# Side-chain chemistry at a nanobody interface with a Duganella histidine kinase

A protein surface that mixes charged and nonpolar groups poses an awkward problem: a binder gains by covering the nonpolar atoms, but pays for taking water away from any charge it leaves without a partner. The site considered here, on a histidine kinase from an unclassified Duganella, is such a surface. It combines an aspartate-rich loop, several basic residues, and strands bearing tryptophan, valine and isoleucine.

The target sequence, which may be a single domain of the protein, is: MKLLKNLGFGILLSCALLSPVLAGDKGSRDEAVSLTKKAVAFFGANGGAKTYAEINSNPERFVDRDLYVYVIDTKGIILAHGATPKVIGKDLSQVRDADGTYFVQQIIALVTANKAGWVDYKWVNPVTKQIESKSTYVEPIDGLGFAVGVYR

The starting nanobody (VHH) is: QVQLQESGGGLVQAGGSLRLSCAASGRTSSIPSMGWFRQAPGKEREFVATVIFIVDFIVYADFVKGRFTLSRDNAKNMVYLQMNSLKPEDTAVYYCGAQVIFSLSNTPESYDYWGQGTQVTVSS

This is the structural model for those sequences.
Amino acid sequence: MKLLKNLGFGILLSCALLSPVLAGDKGSRDEAVSLTKKAVAFFGANGGAKTYAEINSNPERFVDRDLYVYVIDTKGIILAHGATPKVIGKDLSQVRDADGTYFVQQIIALVTANKAGWVDYKWVNPVTKQIESKSTYVEPIDGLGFAVGVYR
Amino acid sequence: QVQLQESGGGLVQAGGSLRLSCAASGRTSSIPSMGWFRQAPGKEREFVATVIFIVDFIVYADFVKGRFTLSRDNAKNMVYLQMNSLKPEDTAVYYCGAQVIFSLSNTPESYDYWGQGTQVTVSS
């Protein structure tokens, strides 16, 4: 008389199904434009305060791989940022990228001219944690620049 | 004004480790970044690693990734460089630097305050 349980050889399968995060899967220029226009449409329907809250706090809506939305006014103040919360509320007009480029001043120029366009600069990639070349699409609306960049 | 004081340099055999410290004092509350540079005899000062407080990000020079780790203690206004697997070519004076105006540049010209430096000598 002796019972024996089968003792589970501890099942380690629960961890084996986790895939590594695909850090090298980059967004495209067309995807950046689409995400920007999605944010602009949301702004038109919901107004600024709700839009900034969604950009800042809802990655499922306004973050896609290494694509994220930020919003900047004509003073260079960041109103919303999908990747870097510490810059929200700060004036970035005097920030230079790794090559010395005043990229926020170029964005302000597009917004002031009410002209959509692209601005090239170097910035931290929130996925790879490296400083990379970035091309950022800017769409102006109501004195604001809505921006999404692609890392190259 | 910001004052920077390095410590922790010395002589170590190849393969060994050192931990450098940089204490910042003075008007430190608005410093956007602090970092480490090094200068070997006859060479220009070169970037090693920096912490960029405004974007909460650490950058390493390609040659030191995996061997050196930069960290900070904000309560003490300290930045540390843990150097492991040291090689004779790491022999240099190591300088702590701080920026006044934020830049993502890794060049000495973008840094406004410097410590006196601490000698690191790695013997073979």
């Amino acid at each position: 008389m002796k019972l024996l349980k089968n003792l589970g050889f501890g099942i380690l399968l629960s961890c084996a199904l986790l895939s590594p995060v695909l850090a090298g899967d980059k967004g495209s220029r067309d995807e950046a434009v689409s995400l920007t226009k999605k944010a602009v449409a949301f702004f038109g329907a919901n107004g600024g305060a709700k839009t900034y809250a969604e950009i800042n706090s809802n990655p499922e809506r306004f973050v896609d791989r290494d694509l994220y939305v930020y919003v900047i006014d004509t003073k260079g103040i960041i109103l919303a940022h999908g990747a870097t919360p510490k810059v929200i509320g700060k004036d970035l007009s005097q920030v230079r990228d790794a090559d010395g480029t005043y990229f926020v001043q170029q964005i302000i120029a597009l917004v002031t001219a009410n002209k959509a366009g692209w601005v090239d600069y170097k910035w931290v990639n929130p996925v790879t944690k490296q400083i990379e070349s970035k091309s950022t699409y800017v769409e102006p609306i109501d004195g604001l620049g809505f921006a999404v960049g692609v890392y190259r | 004004q910001v004052q920077l004081q390095e410590s922790g340099g010395g002589l170590v055999q190849a393969g060994g480790s050192l931990r450098l410290s940089c204490a910042a004092s003075g008007r430190t509350s608005s410093i956007p970044s602090m970092g480490w540079f090094r200068q070997a005899p006859g060479k220009e000062r070169e970037f090693v690693a920096t912490v960029i407080f405004i974007v909460d990000f650490i950058v390493y020079a390609d040659f030191v990734k995996g061997r050196f780790t930069l960290s900070r203690d904000n309560a003490k206004n300290m930045v540390y460089l843990q150097m492991n697997s040291l090689k004779p070519e790491d022999t240099a004076v190591y300088y702590c630097g701080a920026q006044v105006i934020f830049s993502l540049s890794n060049t000495p010209e973008s840094y406004d305050y410097w410590g006196q430096g601490t000698q690191v000598t790695v013997s073979s």

Every structure and every judgement of binding below comes from computation, not experiment. Numbering runs sequentially along each chain and follows no antibody scheme.

In the starting model, the binder's CDR2 lies against target residues including Lys86, Lys90, Trp123 and Val124, while CDR3 meets Trp123 and the loop from Val95 to Ala98. Each variant is made from, and compared with, the best design so far, called the reference. Substituted positions always belong to the binder, and the residues they touch to the target.

1. S105D replaces a CDR3 serine that only grazes target Asp97 and Ala98. The variant is predicted to bind worse than the starting design. It cannot be placed reliably on the target, but repulsion between the new carboxylate and the aspartate-rich loop is a plausible cause.

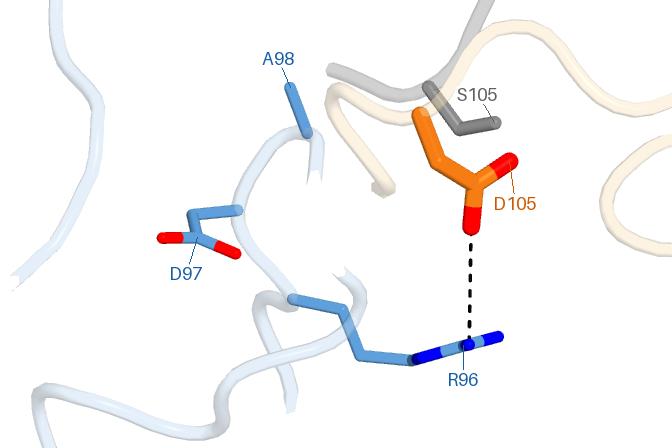
S105D beside target Arg96, Asp97 and Ala98, with the old side chain in gray, the new in orange and target residues in blue. Throughout, dashed lines are the polar contacts of just the one model drawn; some don't hold up in repeat predictions, and the text doesn't count them.

2. V55Q and L104Q alter both loops. In CDR2, Val55 rests on Thr84 and Trp123; in CDR3, Leu104 contacts Asp97, Ala98 and Trp123 and shares a backbone hydrogen bond with Arg96. A weaker binder is expected, and its position is uncertain. Polar amides may cover the tryptophan poorly, though the two effects cannot be separated.

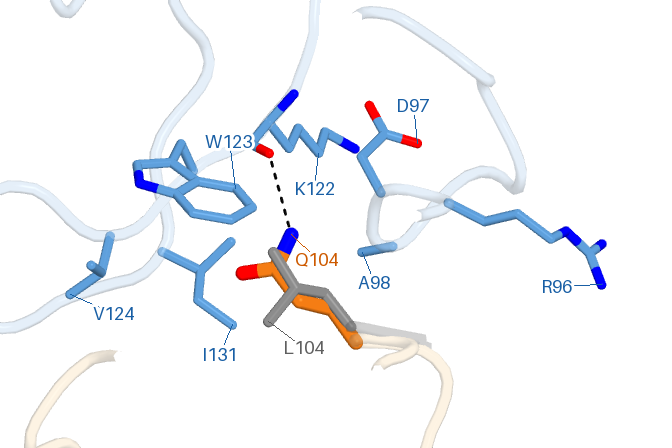
L104Q among target residues including Arg96, Asp97, Ala98 and Trp123.

3. D56E lengthens the CDR2 aspartate that forms a salt bridge with Lys86, and S103G removes a CDR3 side chain that brushes Arg96 and Asp97. This pair is predicted to bind worse. Without a dependable model of the complex, altered salt-bridge geometry and a more flexible CDR3 both remain possible reasons.

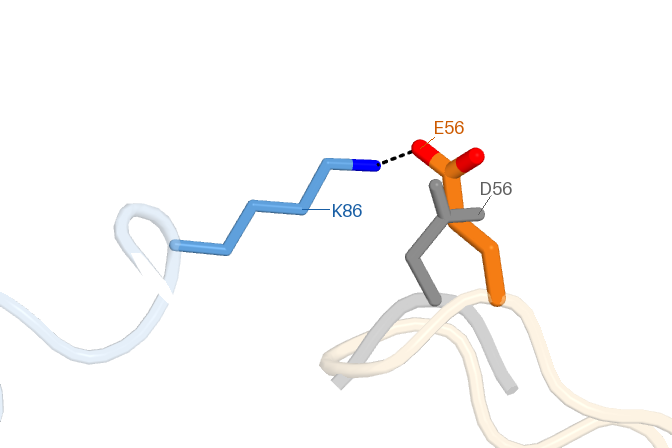
D56E next to target Lys86.

4. L104G removes the leucine side chain lying against Asp97, Ala98 and Trp123, while S105E replaces the serine at the edge of the same target loop. The variant is expected to be a weaker binder and has no well-defined placement. Lost packing and added negative charge could each contribute.

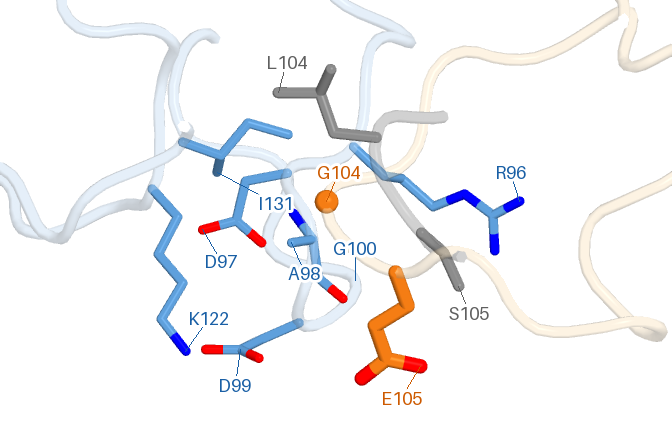
L104G and S105E laid onto the reference pose, along target Arg96 to Gly100.

5. S105L puts a larger, nonpolar side chain where serine scarcely reaches Asp97 and Ala98. It is predicted to bind better and becomes the reference. Leu105 settles against Arg96 and Gly100. This added coverage appears to outweigh losses in CDR2, where binder Asp56 gives up its packing and salt bridge with Lys86, and binder Val59 leaves Ile131.

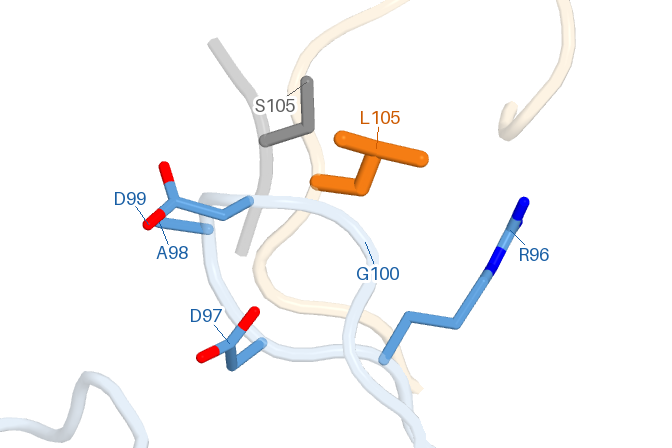
S105L beside the target loop from Arg96 to Gly100.

6. F53D changes a CDR2 phenylalanine in faint contact with Lys86, and L104Y replaces the leucine now touching Asp97 and Trp123 and backbone-bonded to Arg96. Predicted binding is far worse, with no credible pose. Tyrosine may be too bulky for this position, or the loss of Phe53 may disturb CDR2.

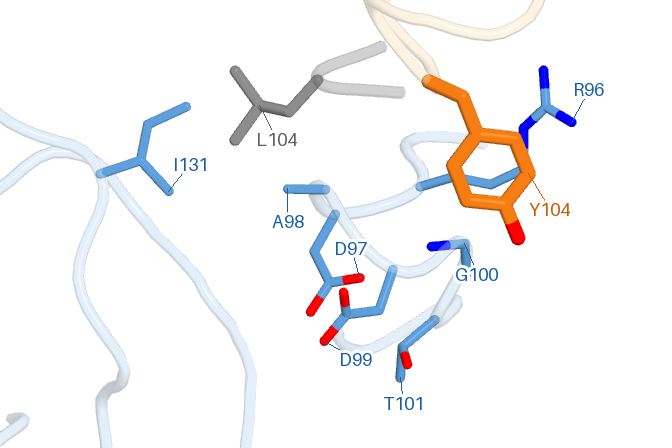
L104Y superimposed on the reference pose, with target Arg96 to Thr101 and Ile131.

7. V55L enlarges the valine on Thr84 and Trp123, while F102L replaces the CDR3 ring against Val95 and Trp123. The result is expected to be a far stronger binder, and both substitutions are carried forward. Leu55 keeps Trp123, and Leu102 keeps Val95 while adding a backbone hydrogen bond to Arg96. Binder Leu105 also reaches Asp99, although framework Arg72 comes near the like charge of target Lys86. The leucines may let CDR3 seat more closely, but neither can be credited alone.

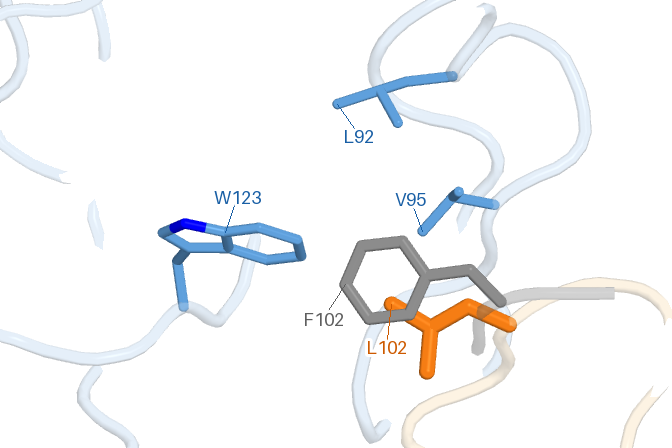
F102L with target Leu92, Val95 and Trp123.

8. L105Y exchanges the leucine covering Arg96, Asp99 and Gly100 for an aromatic residue. Predicted binding is about the same, so leucine stays. Tyrosine retains those contacts and adds Ala98 and a backbone hydrogen bond to Asp97. Why these additions bring no advantage is not evident from the contacts.

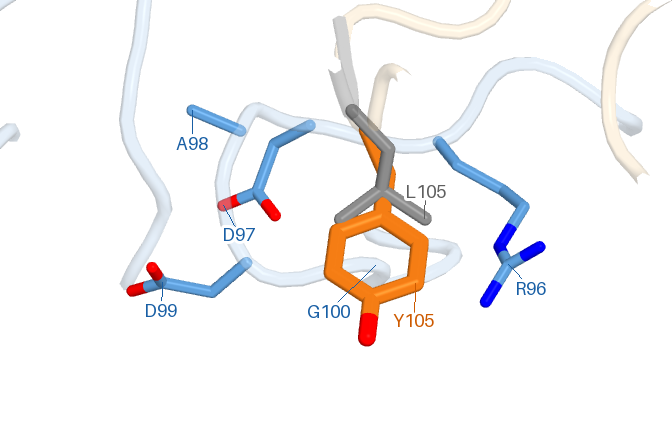
L105Y along target residues Arg96 to Gly100.

9. L104N alone replaces the leucine that lies on Asp97, Ala98 and Trp123 and pairs its backbone with Arg96. The variant is predicted to bind far worse and loses any reliable placement. Asparagine is branched like leucine but polar, which suggests that this position depends on nonpolar packing.

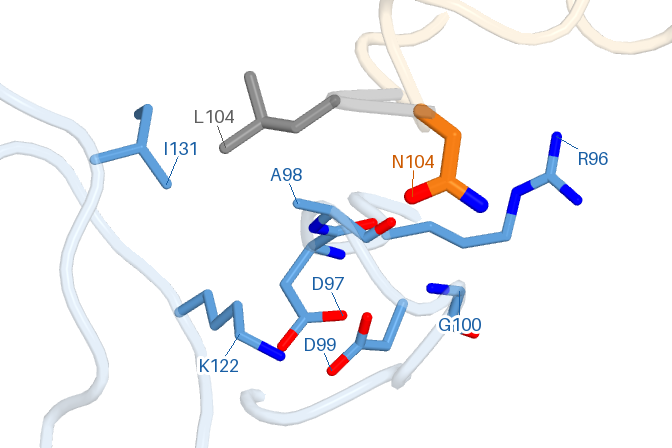
L104N laid onto the reference pose, with target Arg96 to Gly100, Lys122 and Ile131.

10. L104A shortens the same leucine, and S110N changes a CDR3 serine that just reaches Arg96. A far weaker binder is expected, with no trustworthy contacts to inspect. A methyl group probably cannot fill the space beside Trp123, although Asn110 may share responsibility.

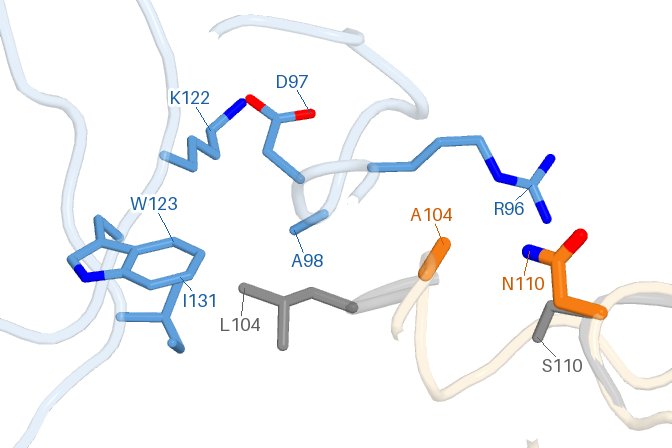
L104A and S110N overlaid on the reference pose, near target Arg96, Asp97, Ala98 and Trp123.

11. L102D introduces a carboxylate where leucine touches Val95 and forms a backbone hydrogen bond with Arg96. It is predicted to bind far worse, and the complex is poorly defined. The likely cost is that of removing water from a charge beside a nonpolar valine.

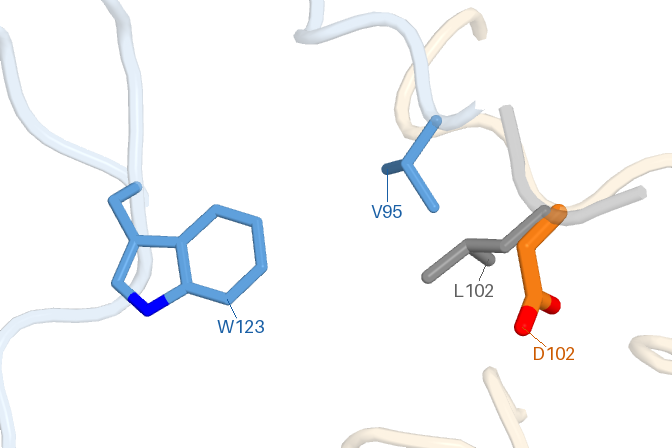
L102D near target Val95 and Trp123.

12. F57I replaces the CDR2 phenylalanine spread across Val124, Lys129, Gln130 and Ile131. This variant is expected to be a stronger binder and takes over as the reference. Ile57 keeps all these partners except Gln130, and binder Leu55 now reaches Val124 as well. The smaller side chain may let CDR2 fit more snugly against the strands.

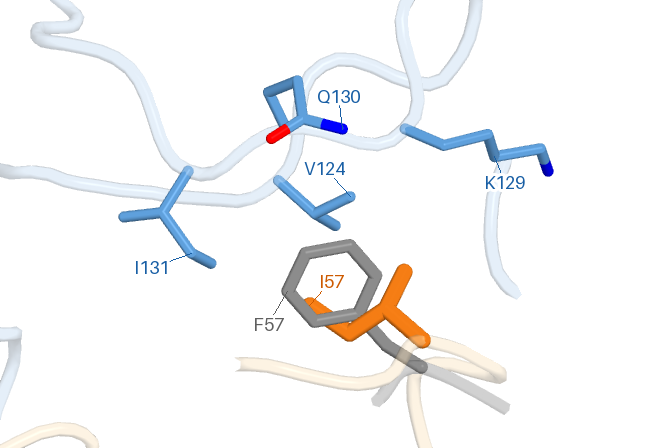
F57I with target Val124, Lys129, Gln130 and Ile131.

13. I57L moves the branch point of the side chain resting on Val124, Lys129 and Ile131. Predicted binding is essentially unchanged, and isoleucine is retained. Leu57 holds Val124 and Ile131 but not Lys129, and binder Ile54 loses Val87. Covering the two nonpolar strand residues may matter more than the exact branching.

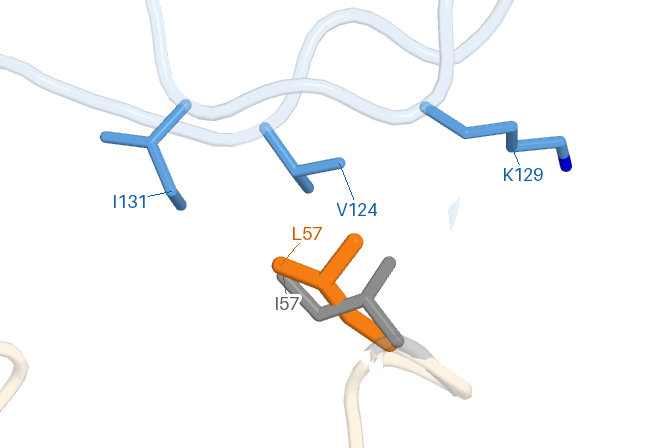
I57L with target Val124, Lys129 and Ile131.

14. L102G deletes the side chain on Val95, while S110W puts a large ring in place of the serine grazing Arg96. The pair is predicted to bind far worse and yields no convincing pose. Glycine could leave a gap and loosen CDR3, and tryptophan could crowd the interface.

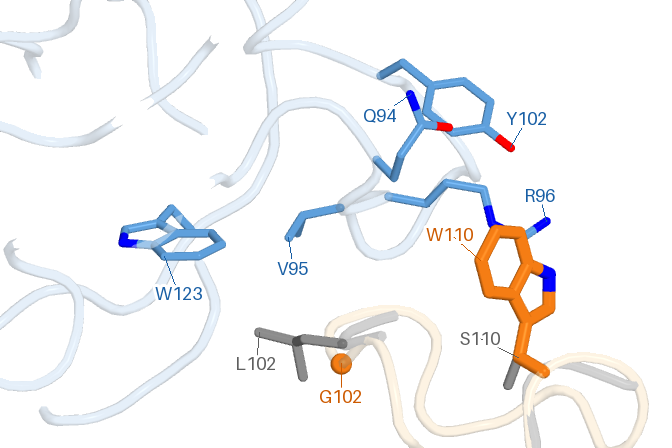
L102G and S110W laid onto the reference pose, with target Gln94 to Arg96, Tyr102 and Trp123.

15. S110V gives the serine at the fringe of Arg96 a small nonpolar replacement. The variant is expected to bind about equally well and is not adopted. Val110 remains peripheral. Binder Glu109 gains a salt bridge with Arg96 while binder Leu105 loses Ala98, changes that may offset each other.

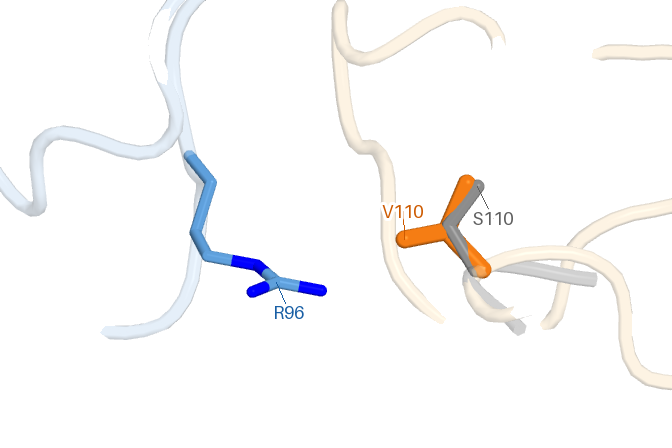
S110V beside target Arg96.

16. S103R places a long cationic side chain where serine lightly touches Arg96. A far weaker binder is expected. No reliable pose shows why, but both bulk and repulsion from the target arginine are reasonable explanations.

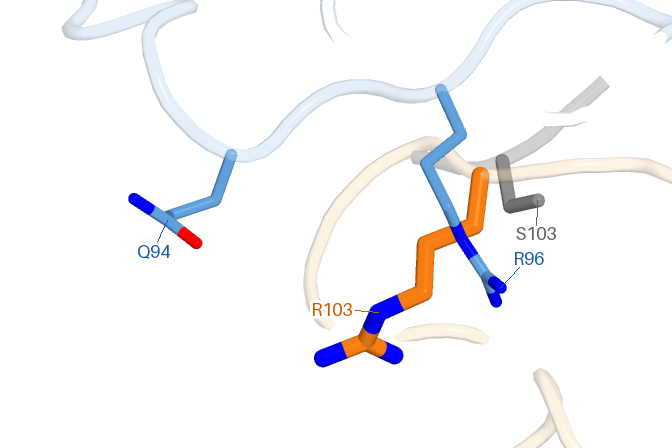
S103R superimposed on the reference pose, with target Gln94 and Arg96.

17. S103L enlarges that same serine, and L104N replaces the leucine on Asp97, Ala98 and Trp123. The variant is predicted to bind far worse, and its placement is unresolved. Because L104N alone causes a large loss in variant 9, it may suffice here, leaving the effect of Leu103 unknown.

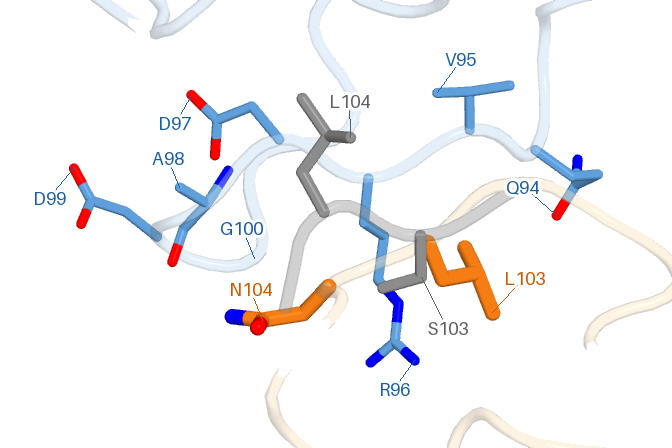
S103L and L104N overlaid on the reference pose, along target Gln94 to Gly100.

18. L105K replaces the leucine on Arg96, Ala98, Asp99 and Gly100 with lysine. Predicted binding is comparable, so the reference stands. Lys105 touches Ala98 and Gly100 and makes a backbone hydrogen bond with Asp97, while binder Ser103 closes against Arg96. Lysine's methylene groups may stand in for leucine, with its charge tolerated by the acidic loop.

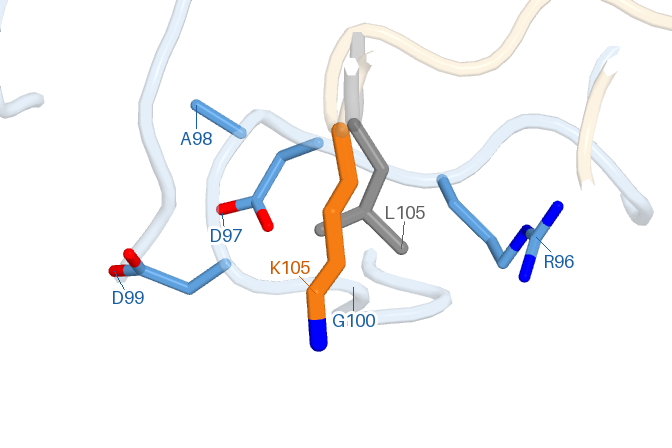
L105K beside target Arg96 to Gly100.

The best design overall is variant 12, which carries V55L, F57I, F102L and S105L. Its interface is modelled with confidence, and it is predicted to bind far better than the starting nanobody.

Its sequence is: QVQLQESGGGLVQAGGSLRLSCAASGRTSSIPSMGWFRQAPGKEREFVATVIFILDIIVYADFVKGRFTLSRDNAKNMVYLQMNSLKPEDTAVYYCGAQVILSLLNTPESYDYWGQGTQVTVSS

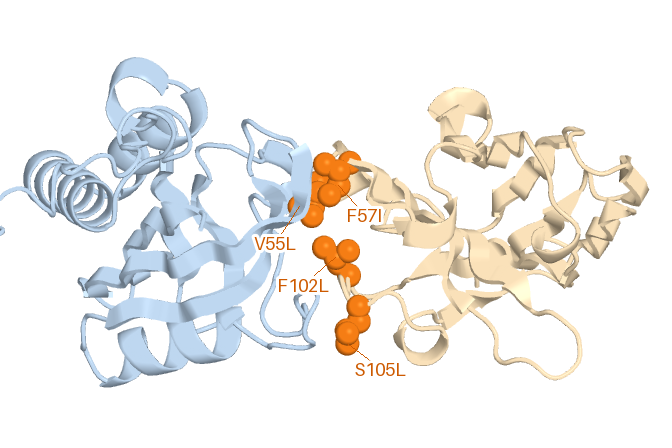
The whole final complex, with the target in pale blue, the binder in pale orange and side chains that differ from the start as orange spheres.

For this target, the predictions favor medium-sized aliphatic side chains in two groups. In CDR2, Ile54 lies on target Lys86, Val87 and Lys90, Leu55 covers Trp123 and Val124, and position 57 meets Val124 and Ile131, where isoleucine is preferred to phenylalanine and leucine serves about as well as isoleucine. Binder Phe53 adds a backbone hydrogen bond to Lys86, whereas the original salt bridge to that lysine appears dispensable.

In CDR3, Ile101 and Leu102 rest on target Gln94 and Val95. Leu104 bridges the acidic loop and Trp123 while pairing its backbone with Arg96, and every variant that replaces it is predicted to bind worse. Position 105 is more permissive: leucine improves on serine, and tyrosine or lysine roughly matches leucine. Position 103 is best left as serine on present evidence, and the peripheral position 110 accepts serine or valine.

The predictions disfavor aspartate at binder positions 102 and 105, arginine at 103 and asparagine at 104. Despite the site's many charges, they favor a binder that fits it mainly through nonpolar packing and backbone hydrogen bonds.